# Designing a minibinder for a halobacterial DUF433 protein

The target, a DUF433 domain-containing protein from Halobacteria, presents a largely helical site where alanines, leucines and tyrosines lie alongside glutamates. A binder must cover the nonpolar groups while leaving the charges paired or in contact with water. The starting design is a helical minibinder of 67 residues.

Target sequence: MAEIVKTEGVLGGKARLDGRRIAVLDIAERVLDHGRTPEHVVDQLDITLAEVYAALAYYYEHIDEMNAARERRRERDEQLRRESKAPETIEQ

Starting binder: MRPEDVKKARKKVRELMKAGVTTAAEIKAVMESVLAELKASDSPEEKEELAALLTVLANRYEKVLKQ

All structures and outcomes here are computed predictions, and none has been checked by experiment.

## Round 1: K39L/N59E

Problem: Binder K39, in helix 2, rests against target L32, while N59, in helix 3, grazes target A2. What does K39L/N59E do?

Solution: The pair is expected to help and is carried forward. L39 only brushes target L32, E59 meets target M1, and the binder shifts, moving its L35 from target Y53 to P38. The new seating may explain the gain, but neither mutation can be credited alone.

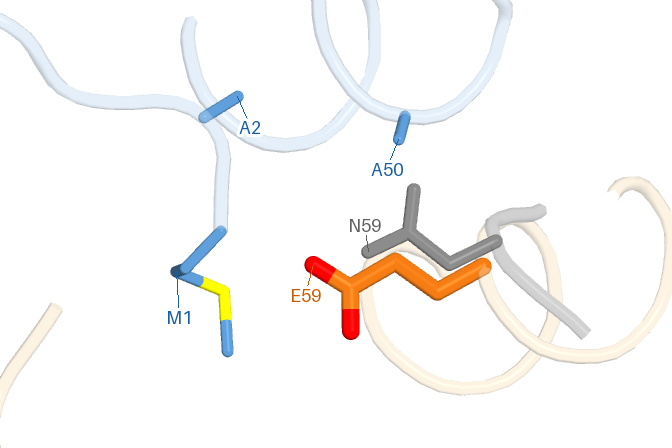
N59E near target M1, A2 and A50, with the old binder overlaid on the new pose (old side chain gray, new orange, target blue). The close-ups each come from a single predicted structure, whose polar contacts are dashed; the discussion ignores those that don't recur across predictions.

## Round 2: L54A/A58V

Problem: In binder helix 3, L54 lies against target Y53, and A58 against target L49 and A50. How does L54A/A58V fare?

Solution: It is far inferior by the score, and the binder cannot be placed reliably. Alanine may leave a gap, valine may crowd its neighbors, or both.

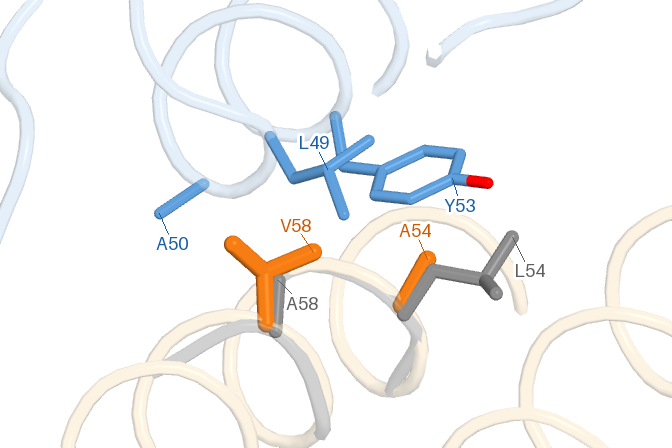
L54A/A58V overlaid on the earlier pose, with target L49, A50 and Y53.

## Round 3: R2I/L54F

Problem: Binder loop residue R2 contacts target E61, and binder L54 contacts target Y53. What follows from R2I/L54F?

Solution: The pair is computed to be strongly unfavorable. No dependable binding geometry emerges. Possible causes are the loss of a positive charge near glutamate and the poor fit of a rigid ring.

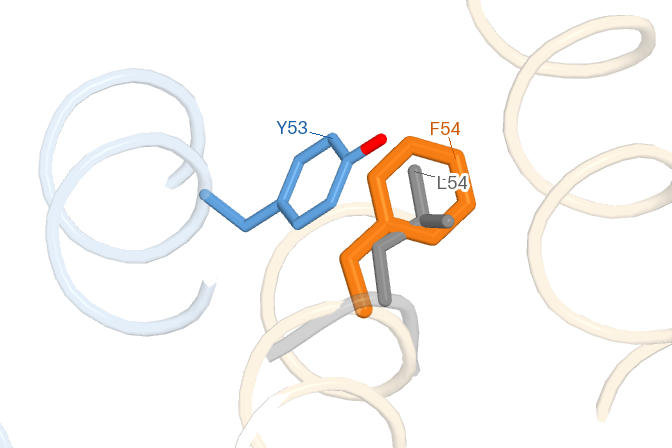
L54F overlaid on the earlier pose, with target Y53.

## Round 4: M31K

Problem: Binder M31, in helix 2, lightly touches target L49 and Y53. Does M31K help or hurt?

Solution: It is expected to hurt greatly. K31 settles against target L49, and binder K28 loses its salt bridge to target E39. A plausible cost is holding lysine's charge beside a nonpolar surface, partly away from water.

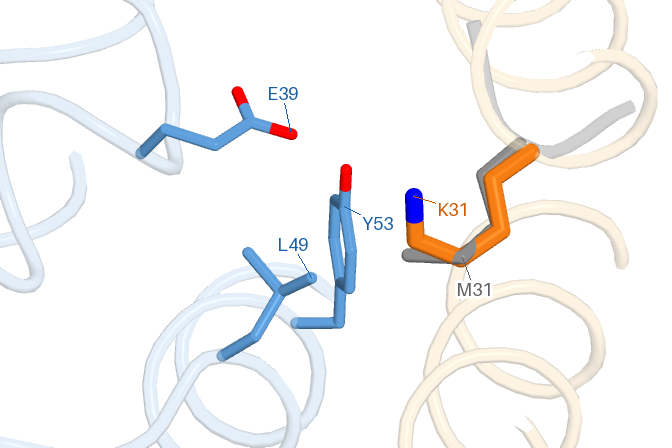
M31K with target E39, L49 and Y53.

## Round 5: L35Y

Problem: Binder L35, in helix 2, sits against target P38. What is the effect of L35Y?

Solution: This variant is superior by the score and becomes the best design so far. Y35 reaches both target P38 and Y53, while binder T55 shifts its packing from target Y53 to A50. Aromatic rings often pack well with proline and with each other, which probably suits tyrosine to this spot.

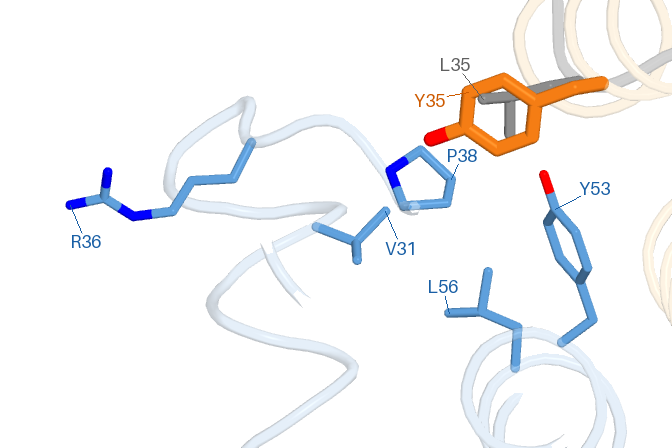
L35Y with target V31, R36, P38, Y53 and L56.

## Round 6: R10V/A51M

Problem: Binder R10, in helix 1, skims target M1, and A51, in helix 3, nestles against target L56 and A57. How does R10V/A51M compare?

Solution: It is far inferior by the score, with no trustworthy placement on the target. Methionine may overfill the alanine's space, although losing the arginine could also contribute.

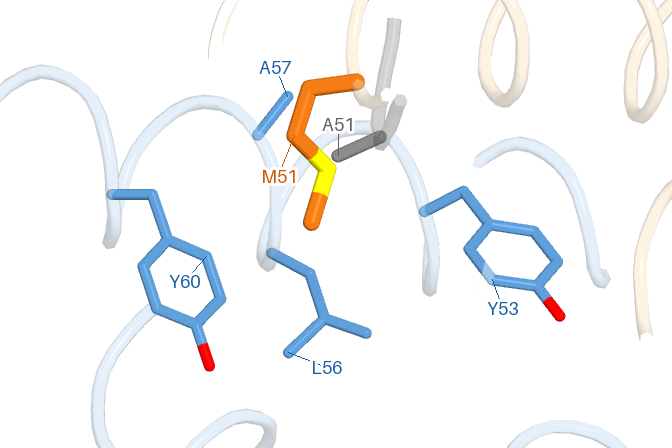
A51M with target Y53, L56, A57 and Y60.

## Round 7: A58M

Problem: Binder A58 touches target L49 and A50. What happens with A58M alone?

Solution: The mutation is computed to be highly unfavorable, leaving the binding mode uncertain. The helices probably approach too closely here for a long side chain, which would also fit the result with valine in round 2.

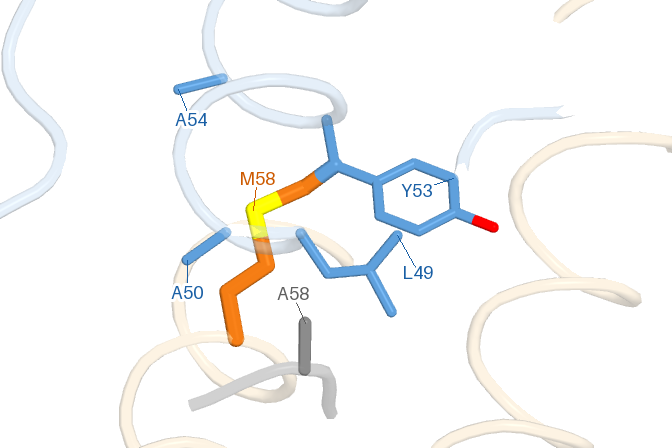
A58M with target L49, A50, Y53 and A54.

## Round 8: K28H/L54V

Problem: Binder K28, in helix 2, forms a salt bridge with target E39, and binder L54 meets target Y53. What does K28H/L54V bring?

Solution: Together they are expected to hurt badly. H28 hydrogen-bonds to target E39 and V54 still meets Y53, but binder A51 loses its packing against target L56. The shorter, β-branched valine may seat helix 3 poorly, though its effect cannot be separated from histidine's.

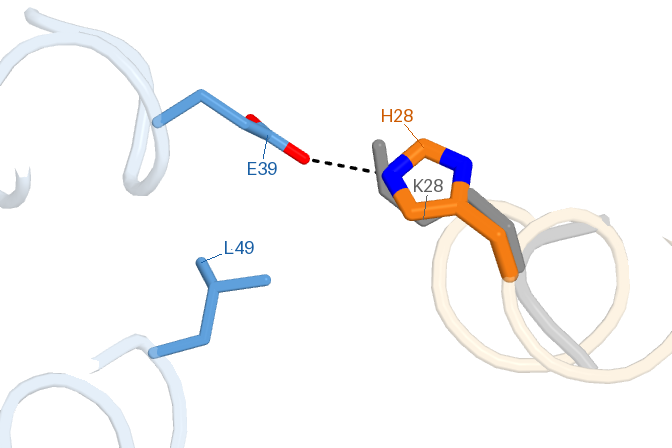
K28H with target E39 and L49.

## Round 9: M31I/A52R

Problem: Binder M31 grazes target L49 and Y53, while A52, in helix 3, just reaches target A57. How does M31I/A52R turn out?

Solution: By the score, it is inferior. I31 presses on target Y53, and R52 lies against target A57 and forms a salt bridge with E61. However, binder M1 and E59 lose their packing on the target, which may outweigh those additions.

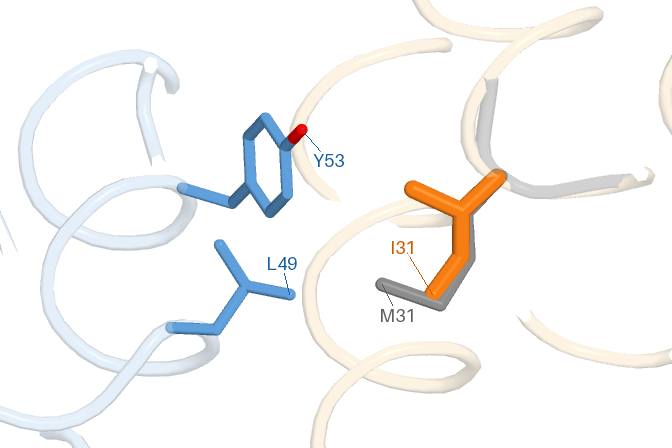
M31I with target L49 and Y53.

## Round 10: L54K/A58N

Problem: Binder L54 covers target Y53, and binder A58 faces target L49 and A50. What comes of L54K/A58N?

Solution: The change is computed to be very unfavorable, and no convincing complex results. Both new side chains are polar and would probably shed water here without finding compensating partners.

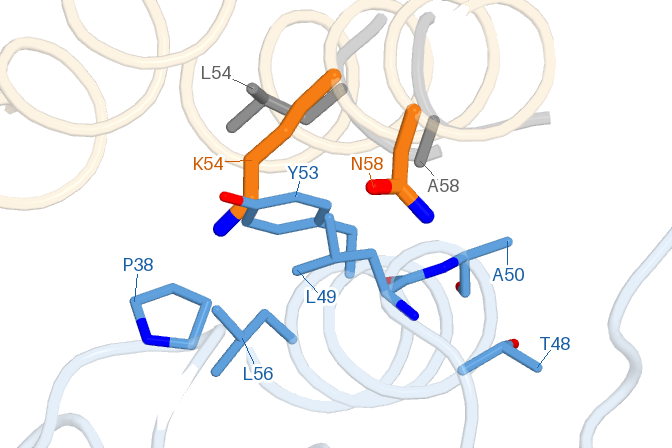
L54K/A58N overlaid on the earlier pose, with target residues including L49, A50 and Y53.

## Round 11: V6F/Y61E

Problem: Binder V6, in helix 1, brushes target M1, and Y61, in helix 3, leans on target L49. Is V6F/Y61E favorable or unfavorable?

Solution: It is computed to be unfavorable. F6 finds no lasting partner, E61 scarcely reaches target L49, and binder M1 and E59 lose their packing. Trading a ring for a carboxylate beside leucine may be part of the cost.

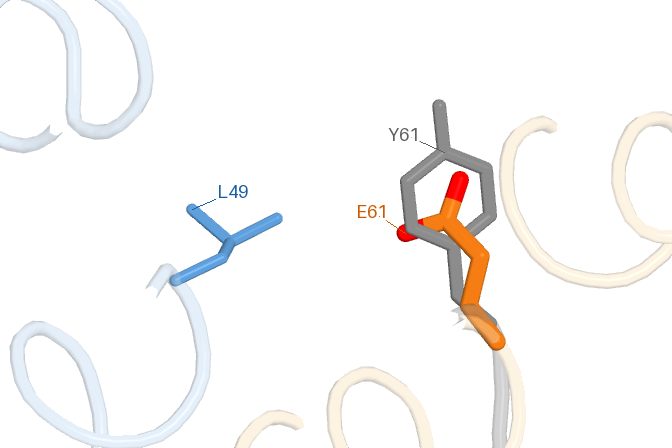
Y61E with target L49.

## Round 12: K28R/E62R

Problem: Binder K28 pairs with target E39, while E62, in helix 3, hydrogen-bonds to the backbone of target L49. What does K28R/E62R do?

Solution: It is expected to hurt severely, and the binder's position becomes uncertain. K28R preserves charge, so suspicion falls more on E62R, whose side chain cannot accept a hydrogen bond. This pair alone cannot settle the matter.

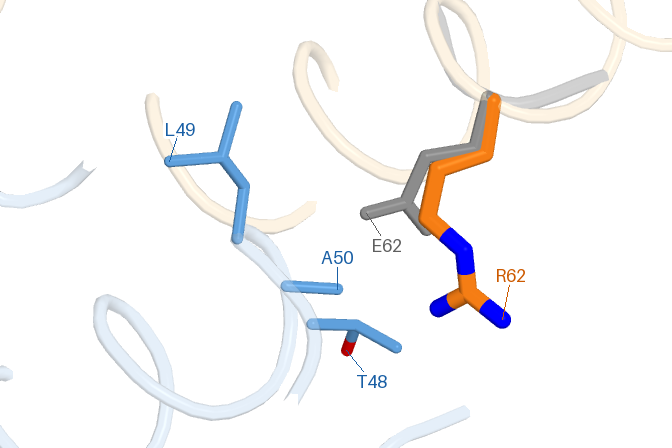
E62R overlaid on the earlier pose, with target T48, L49 and A50.

## Round 13: E62L

Problem: Binder E62 engages the backbone of target L49. How does E62L fare by itself?

Solution: The variant is far inferior by the score and has no reliable docked arrangement. Glutamate probably caps an exposed backbone NH at the start of a target helix, a role neither leucine nor arginine can fill.

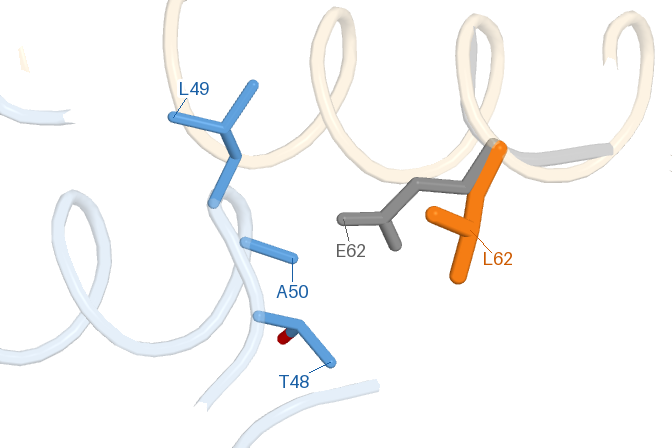
E62L overlaid on the earlier pose, with target T48, L49 and A50.

## Round 14: Y35M

Problem: Binder Y35 spans target P38 and Y53. What changes with Y35M?

Solution: Methionine is expected to hurt. It makes only glancing contact with target V31, P38, Y53 and L56. As with leucine, hydrophobicity alone seems a poor substitute for a broad ring.

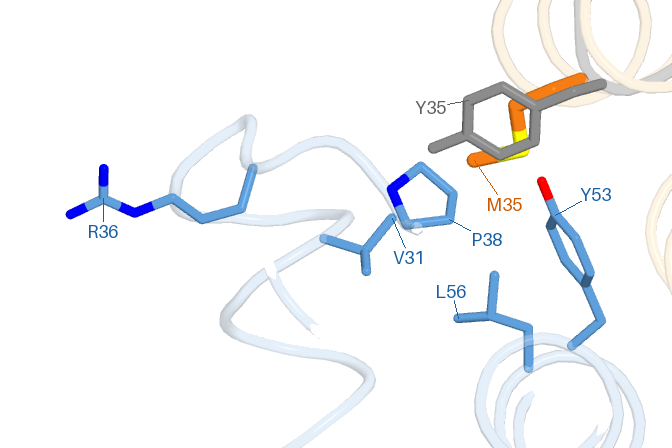
Y35M with target V31, R36, P38, Y53 and L56.

## Round 15: Y35K/T55V

Problem: Binder Y35 contacts target P38 and Y53. Binder T55, in helix 3, touches target A50 and A54 and hydrogen-bonds to the backbone of Y53 and A54. What about Y35K/T55V?

Solution: The combination is computed to be strongly unfavorable. K35 retains only target P38, while V55 lies against target Y53 and A54 without the hydrogen bonds. Losing the ring, threonine's hydroxyl, or both could be responsible.

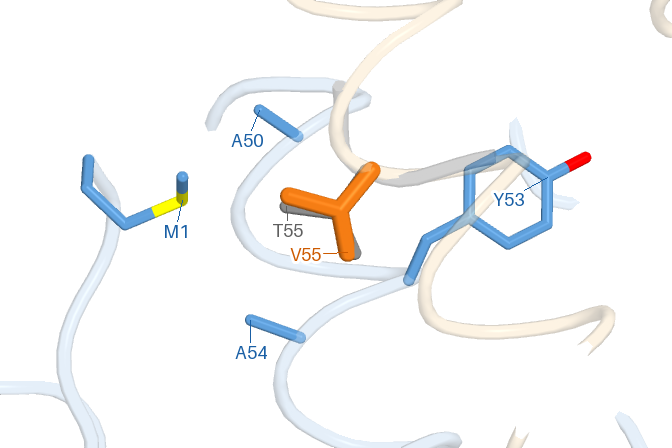
T55V with target M1, A50, Y53 and A54.

## Round 16: K28G/V56I

Problem: Binder K28 makes its salt bridge with target E39, and V56, in helix 3, grazes target M1. Where does K28G/V56I land?

Solution: It is about level by the score and is not adopted. G28 makes no steady contact, while I56 rests on target M1. Either the salt bridge contributes little or the new packing offsets its loss.

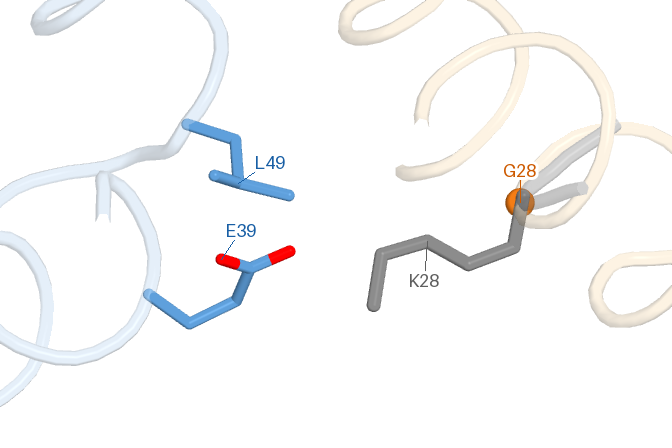
K28G with target E39 and L49.

## The final design: L35Y/K39L/N59E

The best design overall combines rounds 1 and 5. It is far superior to the start by the score, and its interface is predicted with confidence.

Final binder: MRPEDVKKARKKVRELMKAGVTTAAEIKAVMESVYAELLASDSPEEKEELAALLTVLAERYEKVLKQ

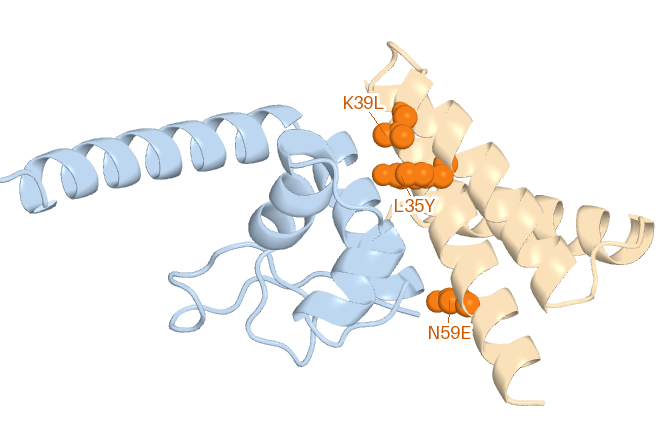
The final complex, with the target pale blue, the binder pale orange and the mutated side chains as orange spheres.

## What this target wants

The predictions favor a closely fitted binder helix 3: small A51 and A58 against the target helix, L54 on target Y53, Y61 on target L49, and T55 and E62 hydrogen-bonding to the target backbone. On helix 2, they favor tyrosine at 35, spanning target P38 and Y53.

Single mutations give the clearest evidence, arguing against bulk at binder position 58, lysine at 31, and loss of the ring at 35 or the carboxylate at 62. The preferences at 51, 54, 55 and 61 are less certain because they rest on paired mutations. Salt bridges appear to be a less dependable guide to predicted binding than snug packing and backbone hydrogen bonds.